# Fitting an Antibody to a Brevibacterium PaaI Family Thioesterase

Target, a PaaI family thioesterase from Brevibacterium: MIRKYRPVHGGAHVVIAESLASLHSYFISGRPVVGVDLNATHVRAAKDGHVHATATLNHHGRTMINHEVRMTDDEGRLLSIVRITNMVLGAKR

Starting antibody, with HC the heavy chain and LC the light chain, each numbered straight through from its first residue: VH: QVQLVQSGAEVRKPGASVTVSCKTSGYSFYQLVIVWVRQAPGQGLEWMGVIIIIPTKTYFAQKFKGRVTLTRDTSTSTVFMELSSLRSDDTAIYYCARLKYDLVYGILVPQFDFWGQGTLVTVSS VL: DIVMTQSPLSLPVTPGEAASISCRSSQSLETPMGLNFLDWYLQKPGQSPQLLIYLASPDFTGVPHRFSGSGSGTEFTLKISRVEAEDVGVYYCMQTMAGPTFGQGTKVEIK

Everything reported here, structures and outcomes alike, is computed from predicted complexes judged at the binding interface, not measured.

## CDR-H3 and CDR-H2 on the helix and strands

Q: The first candidate carries HC replacements I54L, Y105L, G106Y and L108T. HC Ile54 and Tyr105 only graze the target's Ile2 and Val34. HC Gly106 shares a backbone hydrogen bond with Gly35; HC Leu108 does the same with Val33 and covers Ser22, Leu23 and Tyr26. Should this set be considered a gain-of-binding variant?

A: No, it is predicted to lose binding, and the start remains the running best. The model finds no dependable placement, so the new contacts can't be read. Threonine is smaller and more polar than leucine, which may cost cover at 108, but the four replacements can't be separated.

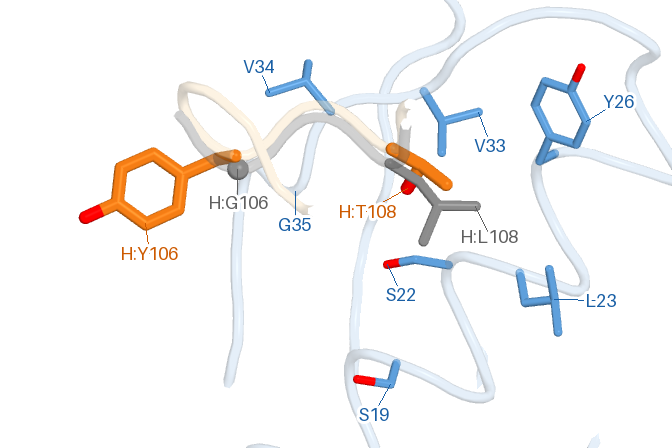
HC L108T and G106Y near the target's Ser22, Leu23, Tyr26, Val33 and Gly35, with old side chains gray, new ones orange and target residues blue. Each close-up shows one of several predicted models, with close polar atoms joined by dashes; the text follows the consensus of the predictions, so the two can differ.

Q: Next come HC I52Y and LC F37Y. HC Ile52 rests against the target's Phe27, and LC Phe37 against Pro32. Rate the pair as positive, negative, or null for affinity.

A: Negative, most likely, by prediction; neither replacement is kept. Again the pose is too uncertain to show new contacts. Tyrosine is bulkier and more polar than isoleucine, so it may suit the space by Phe27 poorly, though LC F37Y could share the blame.

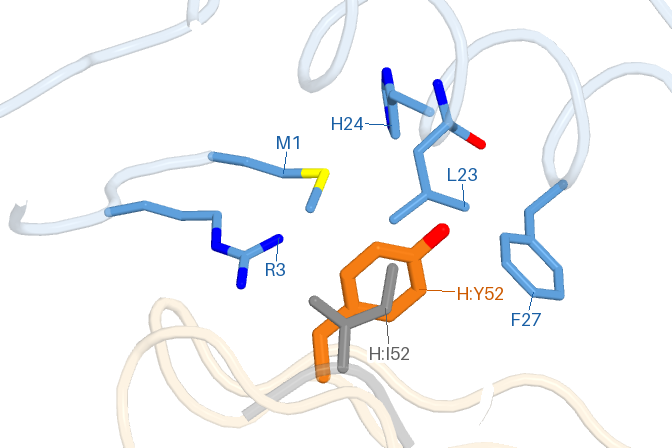
HC I52Y near the target's Phe27, Leu23 and His24.

Q: HC P55A stands alone in this candidate. HC Pro55 sits in CDR-H2 and touches the target's Met1. Does P55A make this binder stickier to the target?

A: No, about equally sticky in the model, and the running best is unchanged. HC Ala55 still meets Met1. Both side chains are small and nonpolar, which probably explains the even result.

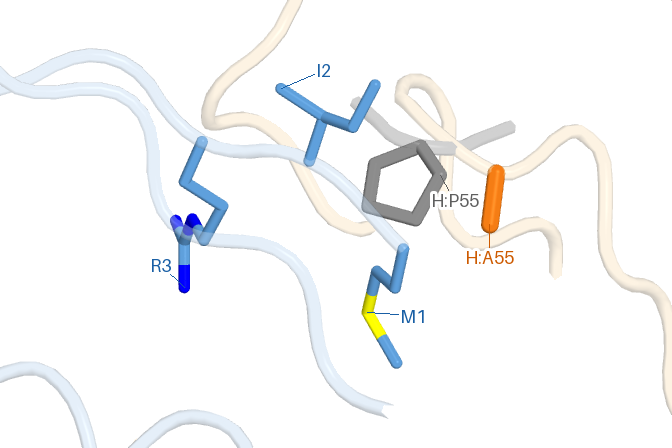
HC P55A beside the target's Met1, Ile2 and Arg3.

## CDR-H1 and CDR-H3 around Arg3 and Leu23

Q: This candidate joins HC Q31L to HC L108A. HC Gln31 lightly brushes the target's Arg3, Lys4 and Tyr5, while HC Leu108 covers Ser22, Leu23 and Tyr26 and pairs by backbone with Val33. Should the two be considered a gain-of-binding variant?

A: No, they are predicted to lose binding, and both are dropped. No trustworthy interface emerges to compare. Alanine offers far less nonpolar surface than leucine, a likely handicap at 108, but the share due to HC Q31L is unknown.

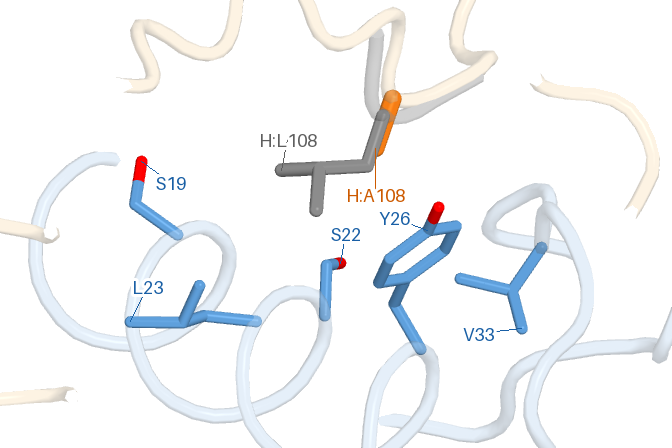
HC L108A near the target's Ser22, Leu23, Tyr26 and Val33.

Q: Four replacements arrive together: HC I52V, Y101M and L108R, with LC F37Y. HC Ile52 contacts the target's Phe27. HC Tyr101 hydrogen-bonds to Arg3 and contacts Leu23. HC Leu108 holds the contacts already described, and LC Phe37 meets Pro32. Rate the set as positive, negative, or null for affinity.

A: Negative, most likely, on the computed ranking, so the running best stands. The pose can't be trusted in detail. Arginine would bring a positive charge to the largely nonpolar surroundings of HC 108, one plausible cost among four tangled changes.

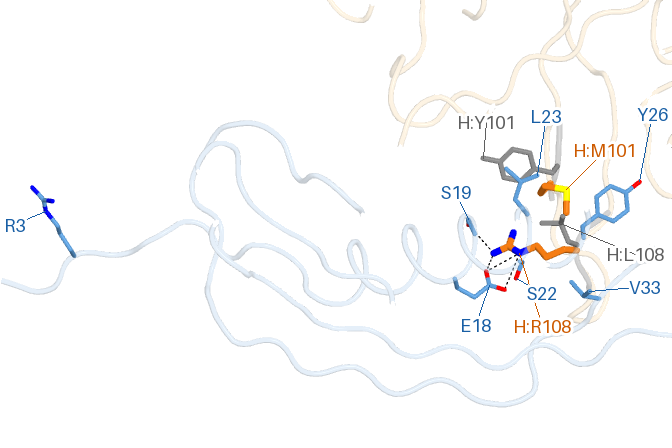
HC L108R and Y101M near the target's Arg3, Ser22, Leu23 and Tyr26.

Q: HC Y30W changes a CDR-H1 residue that makes no steady contact with the target. Does it make this binder stickier?

A: No, about equally sticky by prediction, and it is not carried forward. HC Trp30 just grazes the target's Arg3 and Lys4. Elsewhere, the backbone of HC Gln31 gains a hydrogen bond to Arg3, while LC Met33 loses Leu89. One aromatic ring replaces another at the margin, so little change is unsurprising.

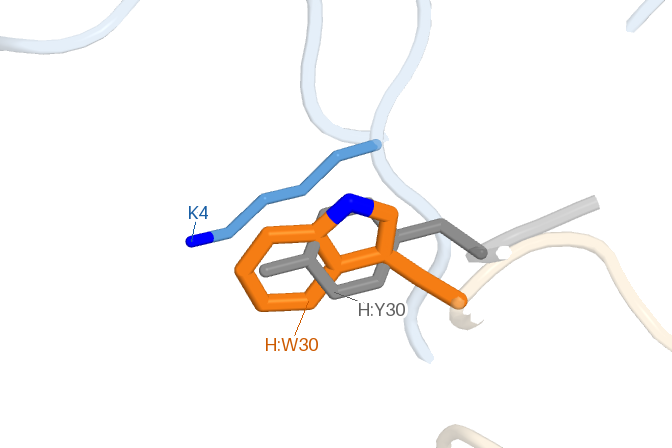
HC Y30W beside the target's Lys4.

## CDR-L3 and its neighbors around Pro32

Q: Here HC L103I is paired with LC M97R. HC Leu103 lies against the target's Glu18, and LC Met97 against Pro32. Should the pair be considered a gain-of-binding variant?

A: No, it is predicted to lose binding, and the running best holds. New contacts can't be assigned with confidence. LC Arg97 may place its positive charge unhelpfully near the target's own Arg31, though HC L103I is not ruled out as a cause.

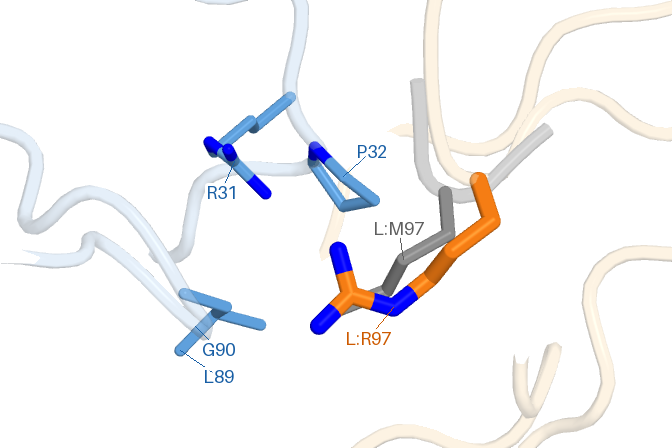
LC M97R near the target's Arg31, Pro32, Leu89 and Gly90.

Q: The next candidate combines HC I54V, Y101L and P110S with LC F37L. HC Ile54 barely reaches the target's Ile2, HC Tyr101 bonds to Arg3 and touches Leu23, HC Pro110 meets Tyr26, and LC Phe37 meets Pro32. Rate the set as positive, negative, or null for affinity.

A: Negative, most likely, and by a large predicted margin; all four are discarded. The model offers no clear pose. Leucine at HC 101 has no polar side-chain group to replace tyrosine's hydrogen bond, which may contribute, but nothing here isolates it.

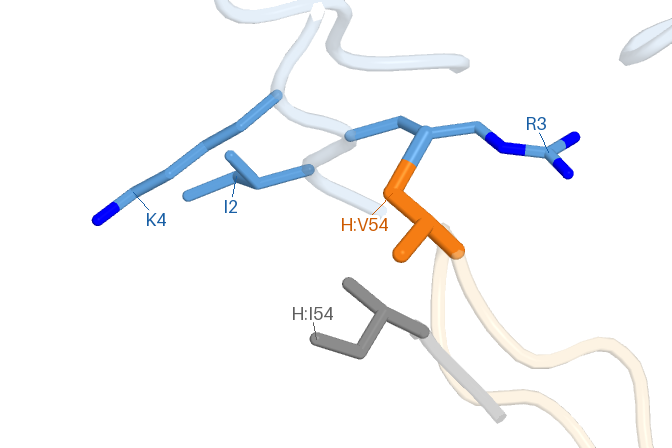
HC I54V near the target's Ile2, Arg3 and Lys4.

Q: LC A98M lengthens a CDR-L3 side chain that only skims the target's Tyr26, Gly30 and Arg31. Does it make this binder stickier?

A: No, about equally sticky as modelled, and alanine stays. LC Met98 skims the same residues. The backbone of LC Thr96 gains a hydrogen bond to Tyr26, without a visible benefit in the ranking. The longer side chain seems to find little new surface.

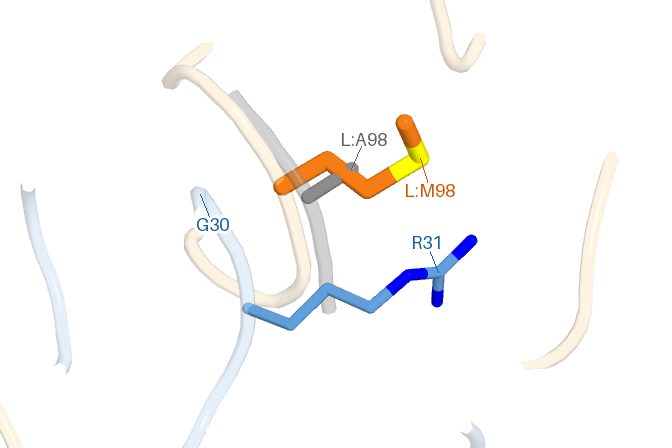
LC A98M beside the target's Gly30 and Arg31.

## CDR-H3 beside Ser22

Q: HC L108W is tried alone. HC Leu108 contacts the target's Ser22, Leu23 and Tyr26 and shares a backbone hydrogen bond with Val33. Should L108W be considered a gain-of-binding variant?

A: Yes, it is predicted to gain binding and becomes the running best. HC Trp108 keeps the backbone pairing, contacts Glu18, Ser19, Ser22 and Val33, and hydrogen-bonds to Ser22. HC Tyr101 gives up its bond to Arg3 for one to the backbone of Ser22, and adds contact with Ser22 and Tyr26. HC Val33 and Ile52 lose Phe27. The larger aromatic surface probably outweighs those losses.

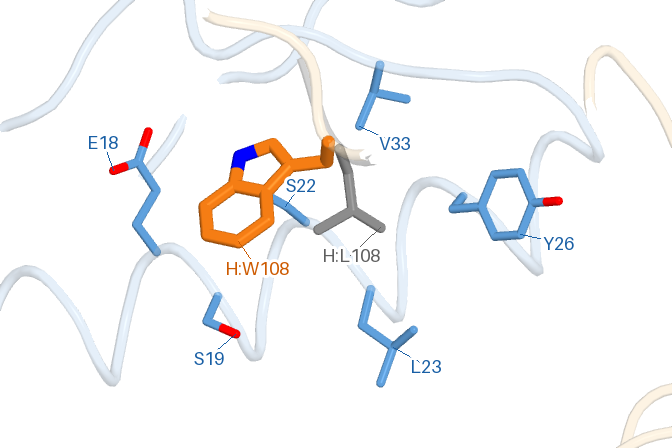
HC L108W near the target's Glu18, Ser19, Ser22, Leu23 and Val33.

## CDR-H2 over His24 and Phe27

Q: On that background, HC P55L replaces a proline that touches the target's Met1 and Ile2. Rate P55L as positive, negative, or null for affinity.

A: Positive, most likely, in the model's ranking, and it joins HC L108W in the running best. HC Leu55 turns to the target's Leu20 and His24. HC Ile54 also gains Leu20, and HC Tyr59 gains His24. Leucine's larger nonpolar side chain likely covers more than proline's; the earlier alanine, which is small, gained nothing.

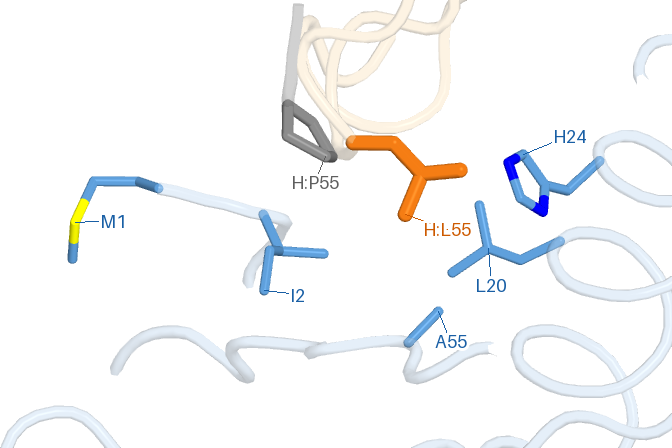
HC P55L near the target's Met1, Ile2, Leu20 and His24.

Q: HC V50W puts a far larger side chain where HC Val50 rests on the target's Phe27. Does it make this binder stickier?

A: No, much less sticky by prediction, and valine is kept. HC Trp50 does contact Tyr26 and Phe27, and HC Val33 gains Phe27. But HC Tyr59 loses its hydrogen bond to His24 and its contacts with His24 and Ile28. Tryptophan's bulk probably disturbs its neighbors more than its own contacts repay.

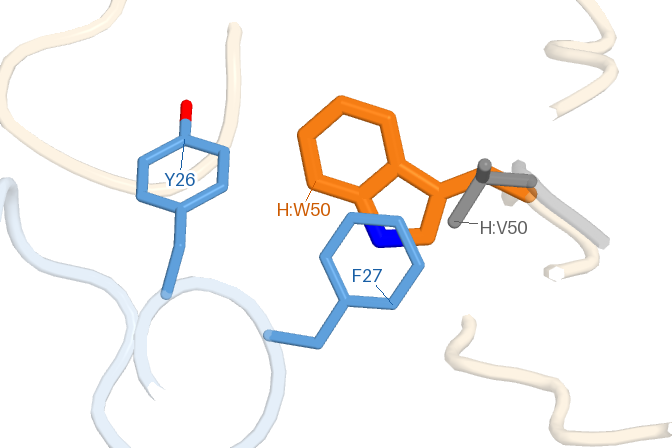
HC V50W against the target's Tyr26 and Phe27.

Q: HC Y59T removes an aromatic ring that contacts the target's His24, Phe27 and Ile28 and carries a hydrogen bond to His24. Should it be considered a gain-of-binding variant?

A: No, it is predicted to lose binding, so tyrosine remains. HC Thr59 keeps only Phe27. HC Ile52 picks up His24, while HC Ile54 and Leu55 reach the target's Ala53 and Ala55, apparently without making up the difference. Threonine is simply too small to offer the same surface, or so the contacts suggest.

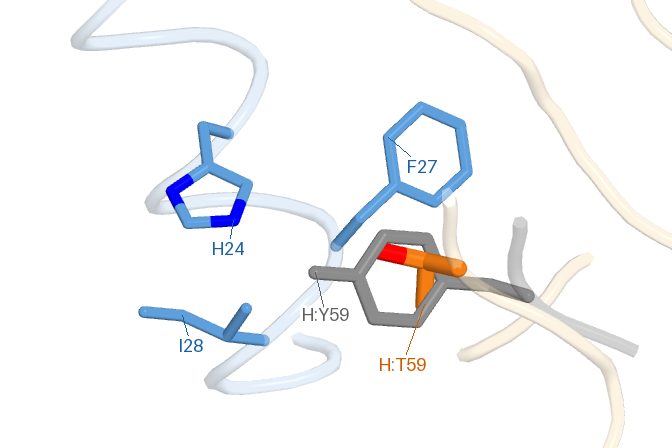
HC Y59T near the target's His24, Phe27 and Ile28.

Q: This candidate pairs HC Y59F with LC M97F. HC Tyr59 has the contacts just described, and LC Met97 meets the target's Pro32. Rate the pair as positive, negative, or null for affinity.

A: Positive, most likely, according to the predictions, and both replacements enter the running best. HC Phe59 gives up the hydrogen bond but still covers His24, Phe27 and Ile28. LC Phe97 keeps Pro32 and adds Arg31. Aromatic surface may matter more than the lost hydroxyl, though the two effects are not separated.

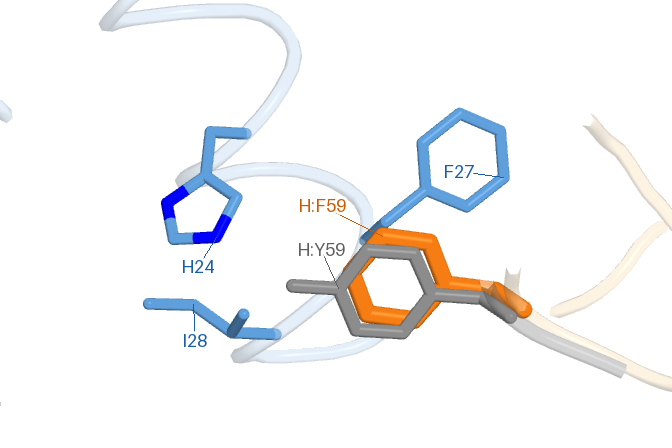
HC Y59F near the target's His24, Phe27 and Ile28.

## CDR-H3 with CDR-H2 and the light chain

Q: Four more replacements come as a set: HC I54P, I107L and W108L, with LC A98G. HC Ile54 touches the target's Arg3 and Leu20; HC Ile107 touches Val34 and Leu89. HC Trp108 contacts Glu18, Ser19, Ser22 and Val33, with hydrogen bonds to Ser22 and Val33. The backbone of LC Ala98 bonds to Tyr26. Does the set make this binder stickier?

A: No, about equally sticky as predicted, and none is carried forward. HC Pro54 keeps its contacts and gains a backbone hydrogen bond to Arg3. HC Leu108 returns to Ser22, Leu23 and Tyr26, but HC Leu107 and LC Gly98 hold on only lightly. Gains and losses may cancel; the contacts can't settle it.

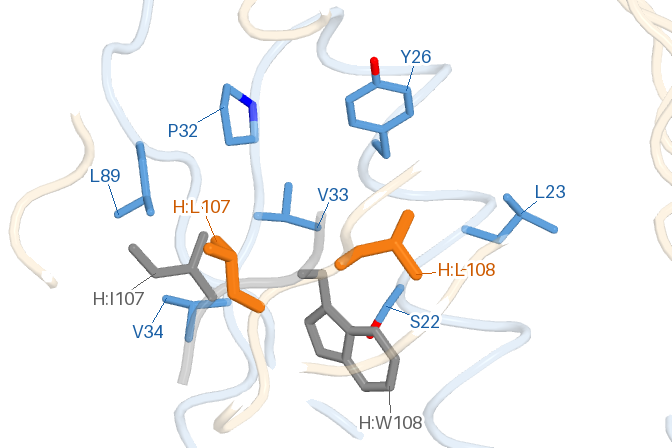
HC W108L and I107L near the target's Ser22, Leu23, Tyr26, Val34 and Leu89.

Q: HC W108F tests the same tryptophan by itself, with the contacts just listed. Should it be considered a gain-of-binding variant?

A: No, predicted binding is neutral, and tryptophan stays for now. HC Phe108 covers Ser22, Leu23 and Tyr26 and keeps the backbone bond with Val33. HC Leu103 regains Glu18 and HC Gly106 regains Gly35, while HC Phe59 loses His24 and HC Tyr101 loses Ser22. Both side chains are large, nonpolar aromatics, which may be why they trade evenly.

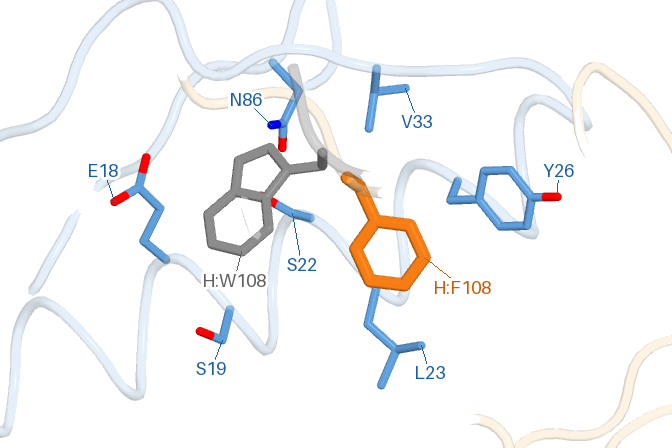
HC W108F near the target's Glu18, Ser19, Ser22, Leu23 and Tyr26.

Q: Now HC I54P, D102N and W108F come with LC T31V. HC Ile54 and Trp108 start from the contacts given above, HC Asp102 has no steady contact, and LC Thr31 touches the target's Leu89. Rate the set as positive, negative, or null for affinity.

A: Positive, most likely, by the computed ranking, and all four enter the running best. HC Pro54 holds Arg3 and Leu20, and HC Phe108 settles on Ser22, Leu23 and Tyr26. LC Val31 adds Pro32 to Leu89, as might suit a less polar side chain. HC Asn102 still touches nothing steadily. Since W108F alone is neutral, the gain rests on the other replacements or on the combination.

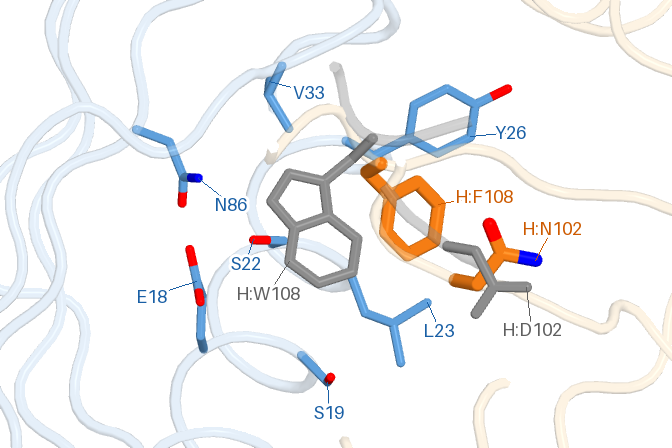
HC W108F and D102N near the target's Glu18, Ser19, Ser22, Leu23 and Tyr26.

This candidate is the overall best, predicted to be far better than the start. It carries HC I54P, P55L, Y59F, D102N and L108F, with LC T31V and M97F.

Final antibody, heavy and light chains: VH: QVQLVQSGAEVRKPGASVTVSCKTSGYSFYQLVIVWVRQAPGQGLEWMGVIIIPLTKTFFAQKFKGRVTLTRDTSTSTVFMELSSLRSDDTAIYYCARLKYNLVYGIFVPQFDFWGQGTLVTVSS VL: DIVMTQSPLSLPVTPGEAASISCRSSQSLEVPMGLNFLDWYLQKPGQSPQLLIYLASPDFTGVPHRFSGSGSGTEFTLKISRVEAEDVGVYYCMQTFAGPTFGQGTKVEIK

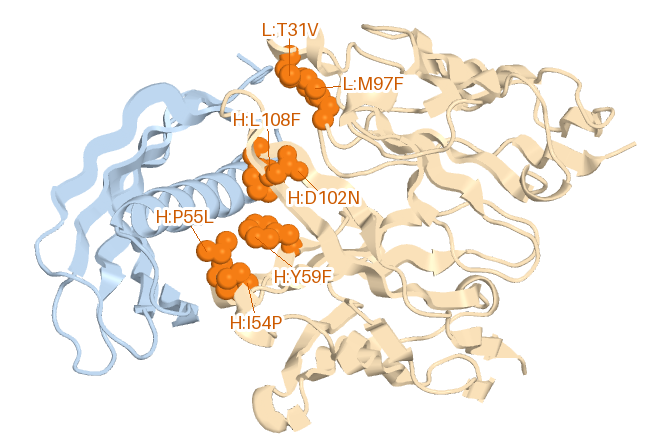
The whole final complex, with the target pale blue, the binder pale orange and the side chains that differ from the start shown as orange spheres.

## What this target wants from a binder

The predictions favor a broad nonpolar surface over the target's helix from Glu18 to Ile28, framed by hydrogen bonds at its edges.

HC 108 is central. Large hydrophobic side chains do well there, with tryptophan and phenylalanine about even; threonine, alanine and arginine appear only in losing sets, so small, polar or charged choices look risky. Nearby, HC Tyr101 can bond to Arg3 or to Ser22, and the sets that replace it with methionine or leucine fare worse.

In CDR-H2, the predictions favor leucine over proline or alanine at HC 55, and an aromatic ring over threonine at HC 59. HC 50 should stay small, since tryptophan there is strongly disfavored. Proline at HC 54 is tolerated and may help.

On the light chain, phenylalanine at 97 and valine at 31 suit the nonpolar patch around Pro32 and Leu89, though each is seen only in company. Arginine at 97 is best avoided, with the same caution. Keeping LC Phe37 is the safer choice, as every set that changes it does worse.